The target is beta-ketoacyl-acyl-carrier-protein synthase I from Serratia, possibly just one domain of it. The site combines helical surface with a neighbouring loop, and an 86-residue minibinder meets it with two helices. All structures and outcomes here are computed, and none is measured.

Target sequence: MNATANDLKHWLIERVATYCRLAPAAIKEDANFADYGMDSVFTLTLIGEIEDHLGLELDPTTLWDNPSVEQLHAFFSA

Starting binder: SAEEQRNRKITQLLSKTLRTLLPALGDDPEQGKKVRELMDWFVSIALNGNYEQFPTLAKKLREVAKHAEGELKKKAEALLDEVEAQ

Each swap changes a binder residue in the best design so far.

## Variant 1

After Lys16Arg/Leu47Ile, how well does this binder bind?

Prediction: Probably about as well as before. On binder helix 1, Arg16 trades lysine's packing and salt bridge with target Glu57 for a bridge to Glu51. On helix 2, Ile47 keeps leucine's contact with target Trp64. Both preserve the original chemistry, which may explain the tie. The starting design stays.

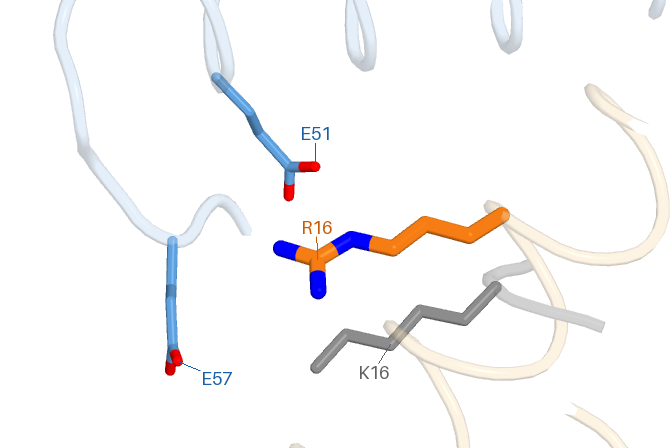
Lys16Arg near target Glu51 and Glu57, with the old side chain gray, the new one orange and target residues blue. Throughout, dashed lines are the polar contacts of just the one model drawn; the description keeps to bonds found in a majority of the models.

## Variant 2

Is Leu18Met an upgrade?

Prediction: No, more of a sidegrade, so it is not kept. Leucine on helix 1 rests against target Leu44, which flexible methionine only grazes. Binder Arg19 gains a hydrogen bond to that residue's backbone, perhaps compensating.

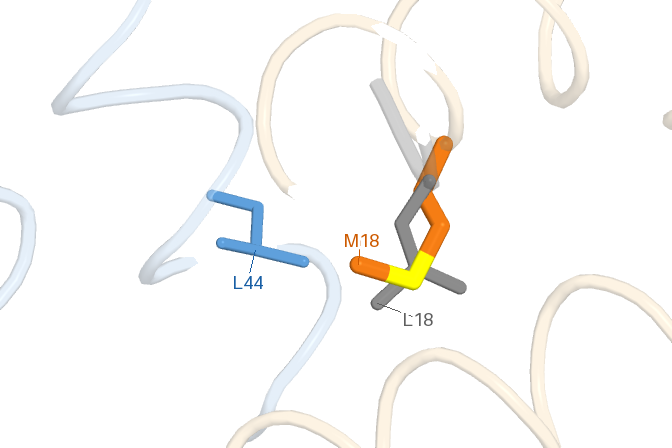
Leu18Met beside target Leu44.

## Variant 3

Is Arg19Lys/Leu47Ile worth pursuing for binding?

Prediction: No, it binds far worse, with no reliable placement on the target. The original Arg19, on helix 1, lies against target Leu44 and forms a salt bridge with Glu51. Since Ile47 was tolerated in variant 1, suspicion falls on lysine, which keeps the charge but lacks arginine's reach and broad hydrogen-bonding tip.

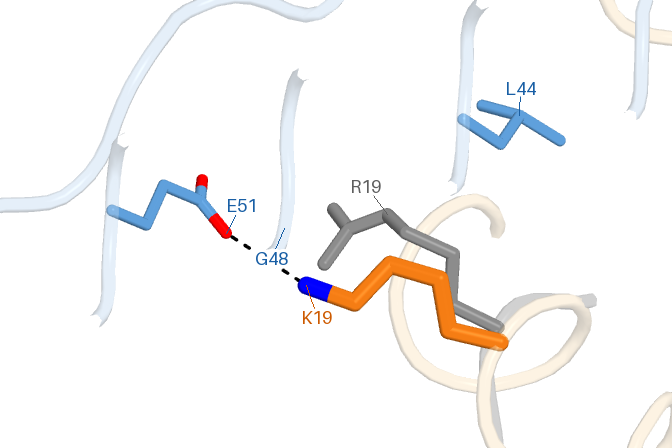
Arg19Lys near target Leu44, Gly48 and Glu51.

## Variant 4

Would Arg19Ala/Met39Phe make the binder better?

Prediction: Probably not; it looks far worse, and its docking is uncertain. Alanine cannot bridge to target Glu51, while a rigid ring replaces the helix 2 methionine that fits against target Val41 and Leu44. Either swap could be responsible.

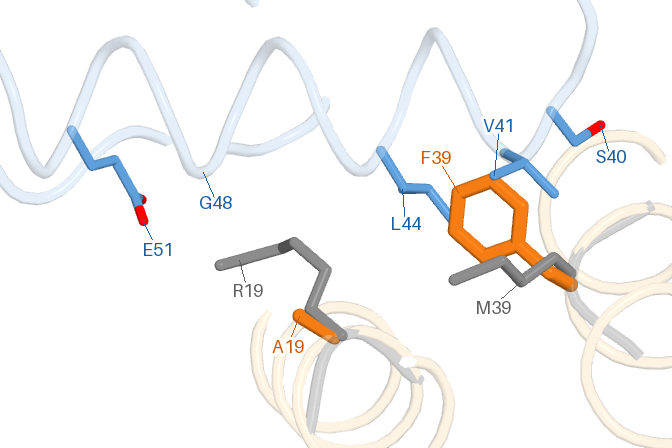
Arg19Ala/Met39Phe laid onto the earlier design's pose, near target Val41, Leu44 and Glu51.

## Variant 5

Does Val43Tyr/Ala46Leu undermine what the best design so far does well?

Prediction: No, it builds on it, and both helix 2 swaps are carried forward. Valine touches target Ser40 and Trp64; tyrosine adds Thr43, Leu44 and Pro60, plus a hydrogen bond to Pro60's backbone. Leu46 reaches target Thr61, whereas alanine only skims Trp64.

Binder Phe42 shifts from target Leu44 to Pro60, and binder Gln12 now hydrogen-bonds to target Leu58's backbone. The larger side chains seem to fill spare room, though this variant cannot divide the credit.

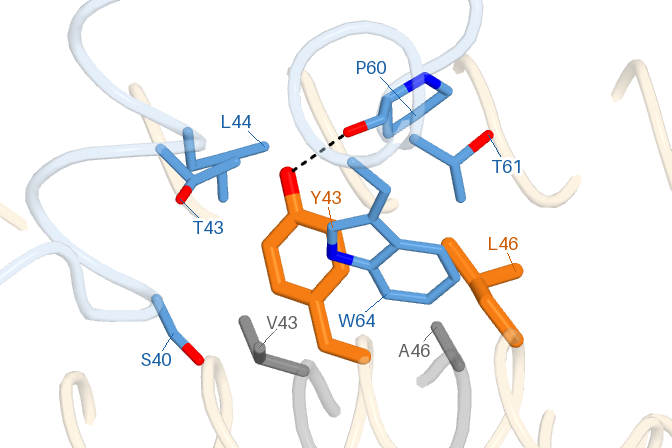
Val43Tyr/Ala46Leu among target Ser40, Thr43, Leu44, Pro60, Thr61 and Trp64.

## Variant 6

After Leu46Gln, how well does this binder bind?

Prediction: Probably far less well than before, with no dependable binding arrangement. Leucine's contact with target Thr61 may need a nonpolar surface, since a polar amide is costly to bury without partners.

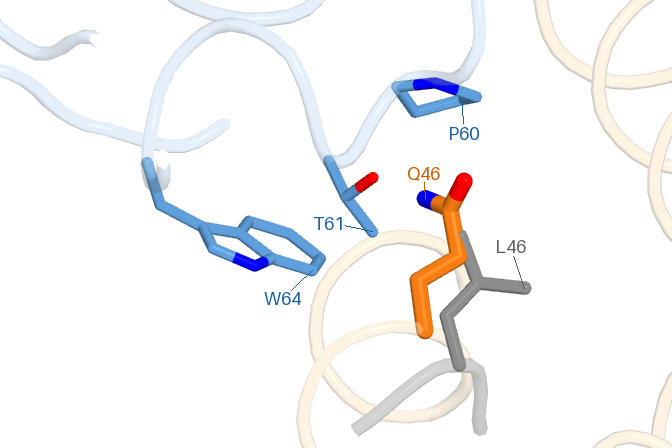
Leu46Gln near target Pro60, Thr61 and Trp64.

## Variant 7

Is Leu18Phe an upgrade?

Prediction: No, a large downgrade, leaving the binder's position unresolved. The space against target Leu44 accepts leucine or methionine, but may be too tight for a rigid aromatic ring.

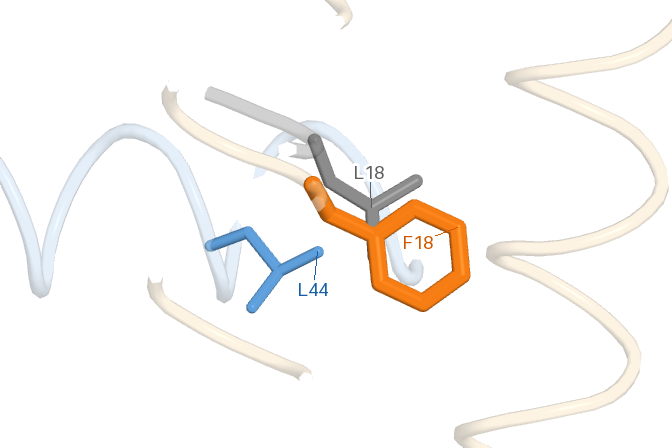
Leu18Phe beside target Leu44.

## Variant 8

Is Ser15Phe/Leu46Ile worth pursuing for binding?

Prediction: No, it binds worse. Serine on helix 1 only brushes target Leu44 and Pro60, while phenylalanine presses against both and target Ile47. Ile46 contacts target Trp64 instead of Thr61, and binder Arg19 gains links to target Gly48's backbone and Asp52. The added contacts don't explain the decline, and neither swap can be singled out.

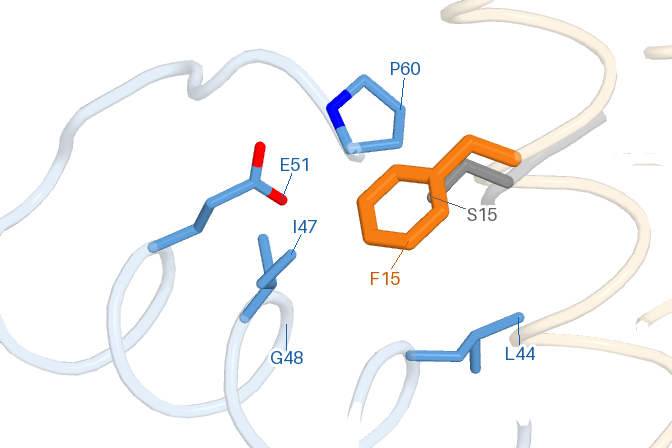
Ser15Phe near target Leu44, Ile47 and Pro60.

## Variant 9

Would Ser15Ile make the binder better?

Prediction: Probably not; it looks far worse. Isoleucine makes only glancing contact with target Leu44, Ile47 and Pro60. Binder Leu18 and Arg19 both lose target Leu44, and Arg19 leaves Glu51 for Gly48, Glu49 and Asp52. Bulk at position 15 may push helix 1 out of place, which would also fit variant 8.

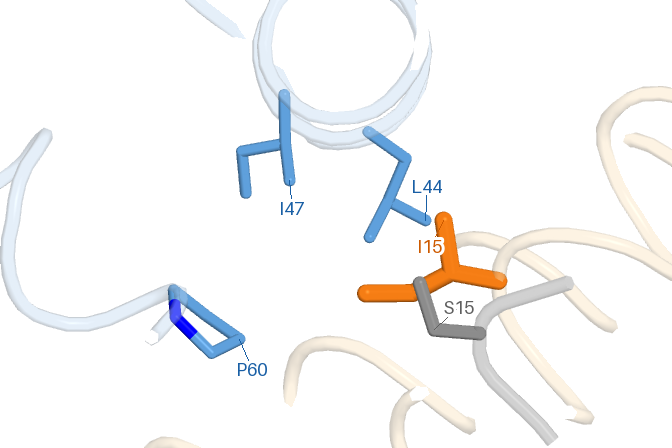
Ser15Ile near target Leu44, Ile47 and Pro60.

## Variant 10

Does Asp40Pro undermine what the best design so far does well?

Prediction: No, it keeps pace, though it is not adopted. On helix 2, aspartate's hydrogen bond to target Ser40 gives way to proline packing against that serine. The bond appears replaceable, even by a residue that often strains helices.

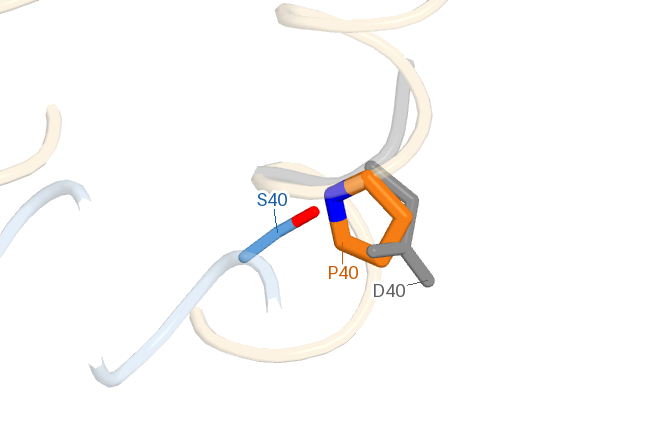
Asp40Pro beside target Ser40.

## Variant 11

After Leu46Thr, how well does this binder bind?

Prediction: Probably far less well than before, and no convincing complex emerges. Threonine is shorter, more polar and less suited to a helix than leucine, so it may be a poor partner for target Thr61.

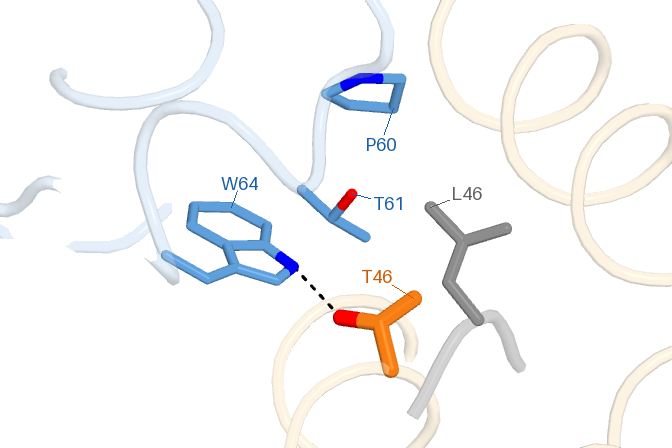
Leu46Thr near target Pro60, Thr61 and Trp64.

## Variant 12

Is Arg19Lys/Leu46Arg an upgrade?

Prediction: No, a large downgrade, without a trustworthy pose. It replaces the arginine that meets target Leu44, Gly48 and Glu51, and puts a charge where leucine meets target Thr61. Earlier variants make both swaps suspect.

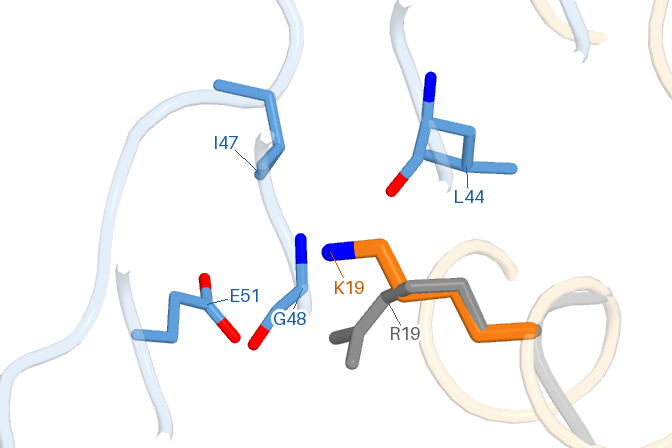
Arg19Lys, with the variant laid onto the earlier design's pose, near target Leu44, Gly48 and Glu51.

## Variant 13

Is Phe42Thr worth pursuing for binding?

Prediction: No, it binds far worse. The helix 2 ring sits against target Pro60, whereas threonine merely grazes Leu44. Binder Leu46 gains target Trp64, but binder Leu18 and Tyr43 lose target Leu44, and binder Gln12 loses its packing with target Glu57. The ring probably supports the surrounding interface.

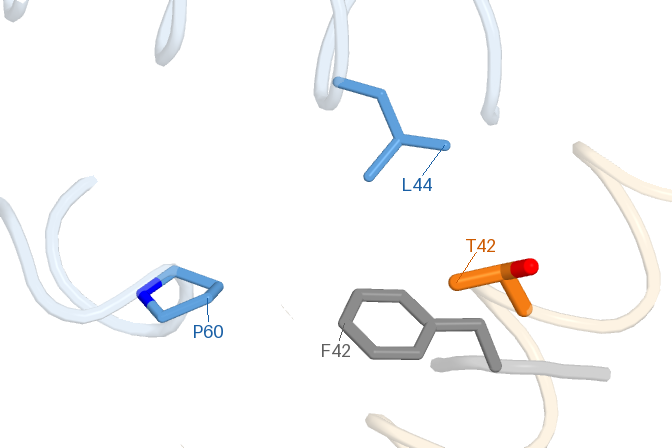
Phe42Thr near target Leu44 and Pro60.

## Variant 14

Would Leu22Tyr make the binder better?

Prediction: Probably, yes, and it is carried forward. Leucine on helix 1 hardly reaches target Val41 and Thr45, while tyrosine settles against Val41. Binder Phe42 also regains target Leu44. The longer aromatic side chain plausibly covers nonpolar surface that leucine leaves open.

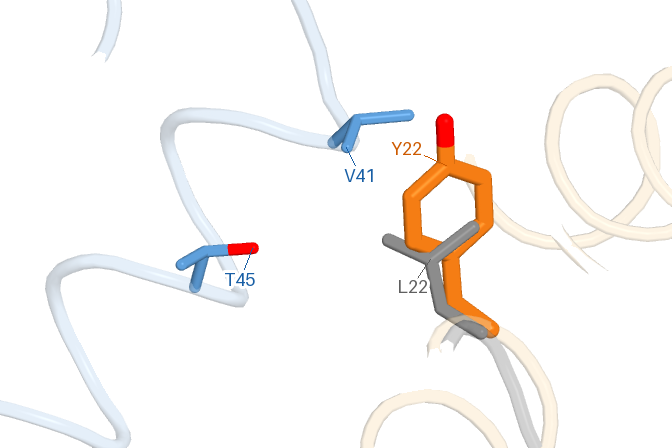
Leu22Tyr near target Val41 and Thr45.

## Variant 15

Does Asp40Thr undermine what the best design so far does well?

Prediction: Yes, it undermines it. Threonine loses the hydrogen bond to target Ser40 and scarcely touches it. Proline also lost that bond but packed there instead, so the cost may come from offering neither interaction.

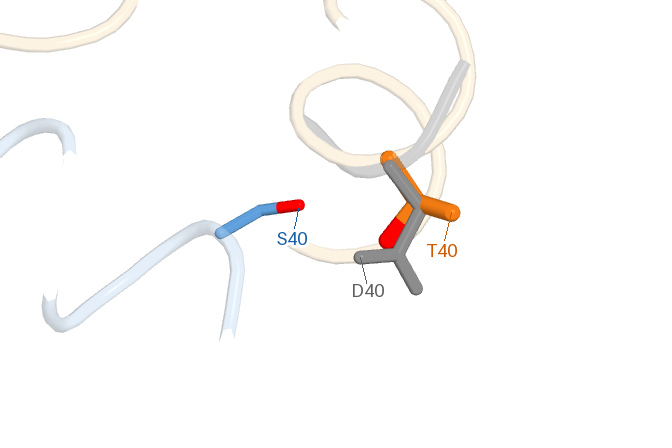
Asp40Thr beside target Ser40.

## Variant 16

After Leu47Val, how well does this binder bind?

Prediction: Probably less well than before. Both side chains meet target Trp64, so the contacts alone don't explain it. Smaller valine may cover less of the ring than leucine or isoleucine does.

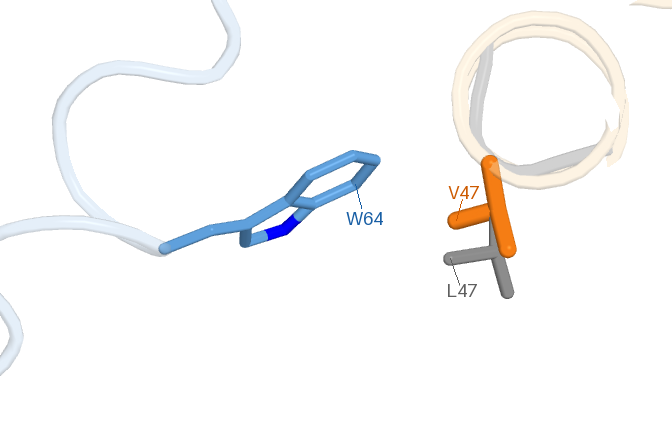
Leu47Val beside target Trp64.

## Variant 17

Is Leu46Ala an upgrade?

Prediction: No, a downgrade. Alanine is almost out of reach of target Thr61, although binder Tyr43 and Leu47 now contact it. This reversal isolates a contribution from Leu46. The loss is milder than with glutamine or threonine, hinting that polarity costs more here than small size.

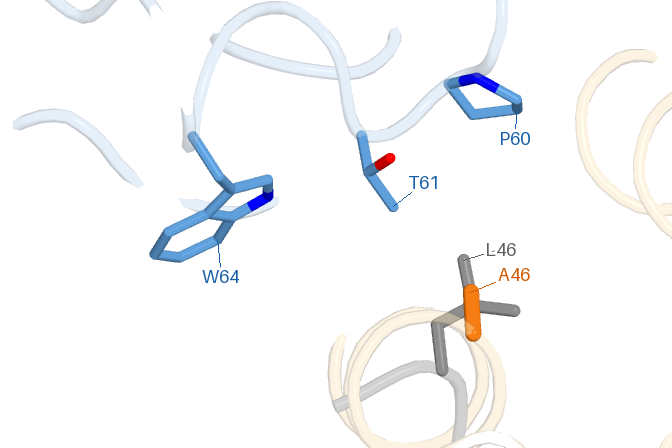
Leu46Ala near target Pro60, Thr61 and Trp64.

## Variant 18

Is Gln12Tyr worth pursuing for binding?

Prediction: No, it binds worse. Tyrosine on helix 1 still lies against target Glu57 but loses glutamine's hydrogen bond to the Leu58 backbone. Binder Lys16 loses its salt bridge to target Glu57, and binder Phe42 loses target Leu44. A slim amide seems to suit this loop better than a ring.

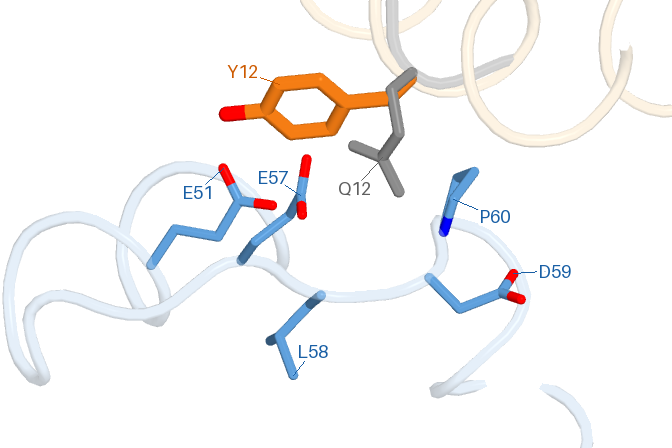
Gln12Tyr near target Glu57, Leu58, Asp59 and Pro60.

## What this target wants

The best design overall is variant 14, carrying Leu22Tyr/Val43Tyr/Ala46Leu. It is predicted to bind far better than the start, with a confidently modelled interface.

Final binder: SAEEQRNRKITQLLSKTLRTLYPALGDDPEQGKKVRELMDWFYSILLNGNYEQFPTLAKKLREVAKHAEGELKKKAEALLDEVEAQ

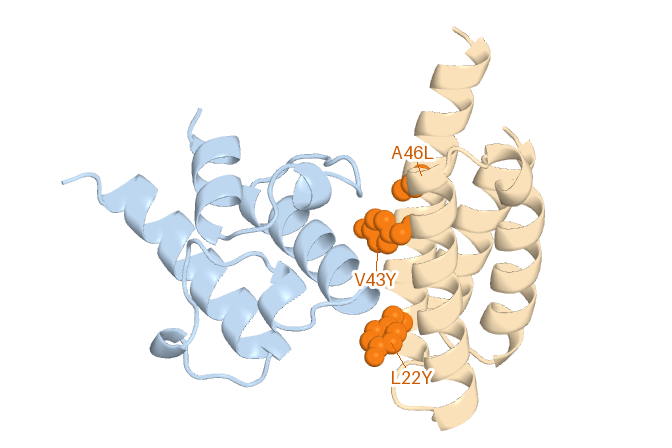
The final complex, with the target pale blue, the binder pale orange and side chains that differ from the start as orange spheres.

The predictions favor a well-filled, largely nonpolar centre. Binder Phe42 and Tyr43 span target Leu44 and Pro60, with the tyrosine also bonding to the loop backbone. Binder Tyr22 and Met39 cover target Val41, while leucines at binder positions 18, 46 and 47 meet target Leu44, Thr61 and Trp64 respectively.

Around this centre, they favor binder Gln12 for target Leu58's backbone, a positive charge at 16, and aspartate or proline at 40 against target Ser40. Binder Arg19, paired with target Glu51, looks worth keeping, although it was never swapped alone.

On the binder, the predictions argue against bulk at 15, aromatic rings at 12 or 18, threonine at 40, polar side chains at 46, and smaller ones at 42, 46 or 47.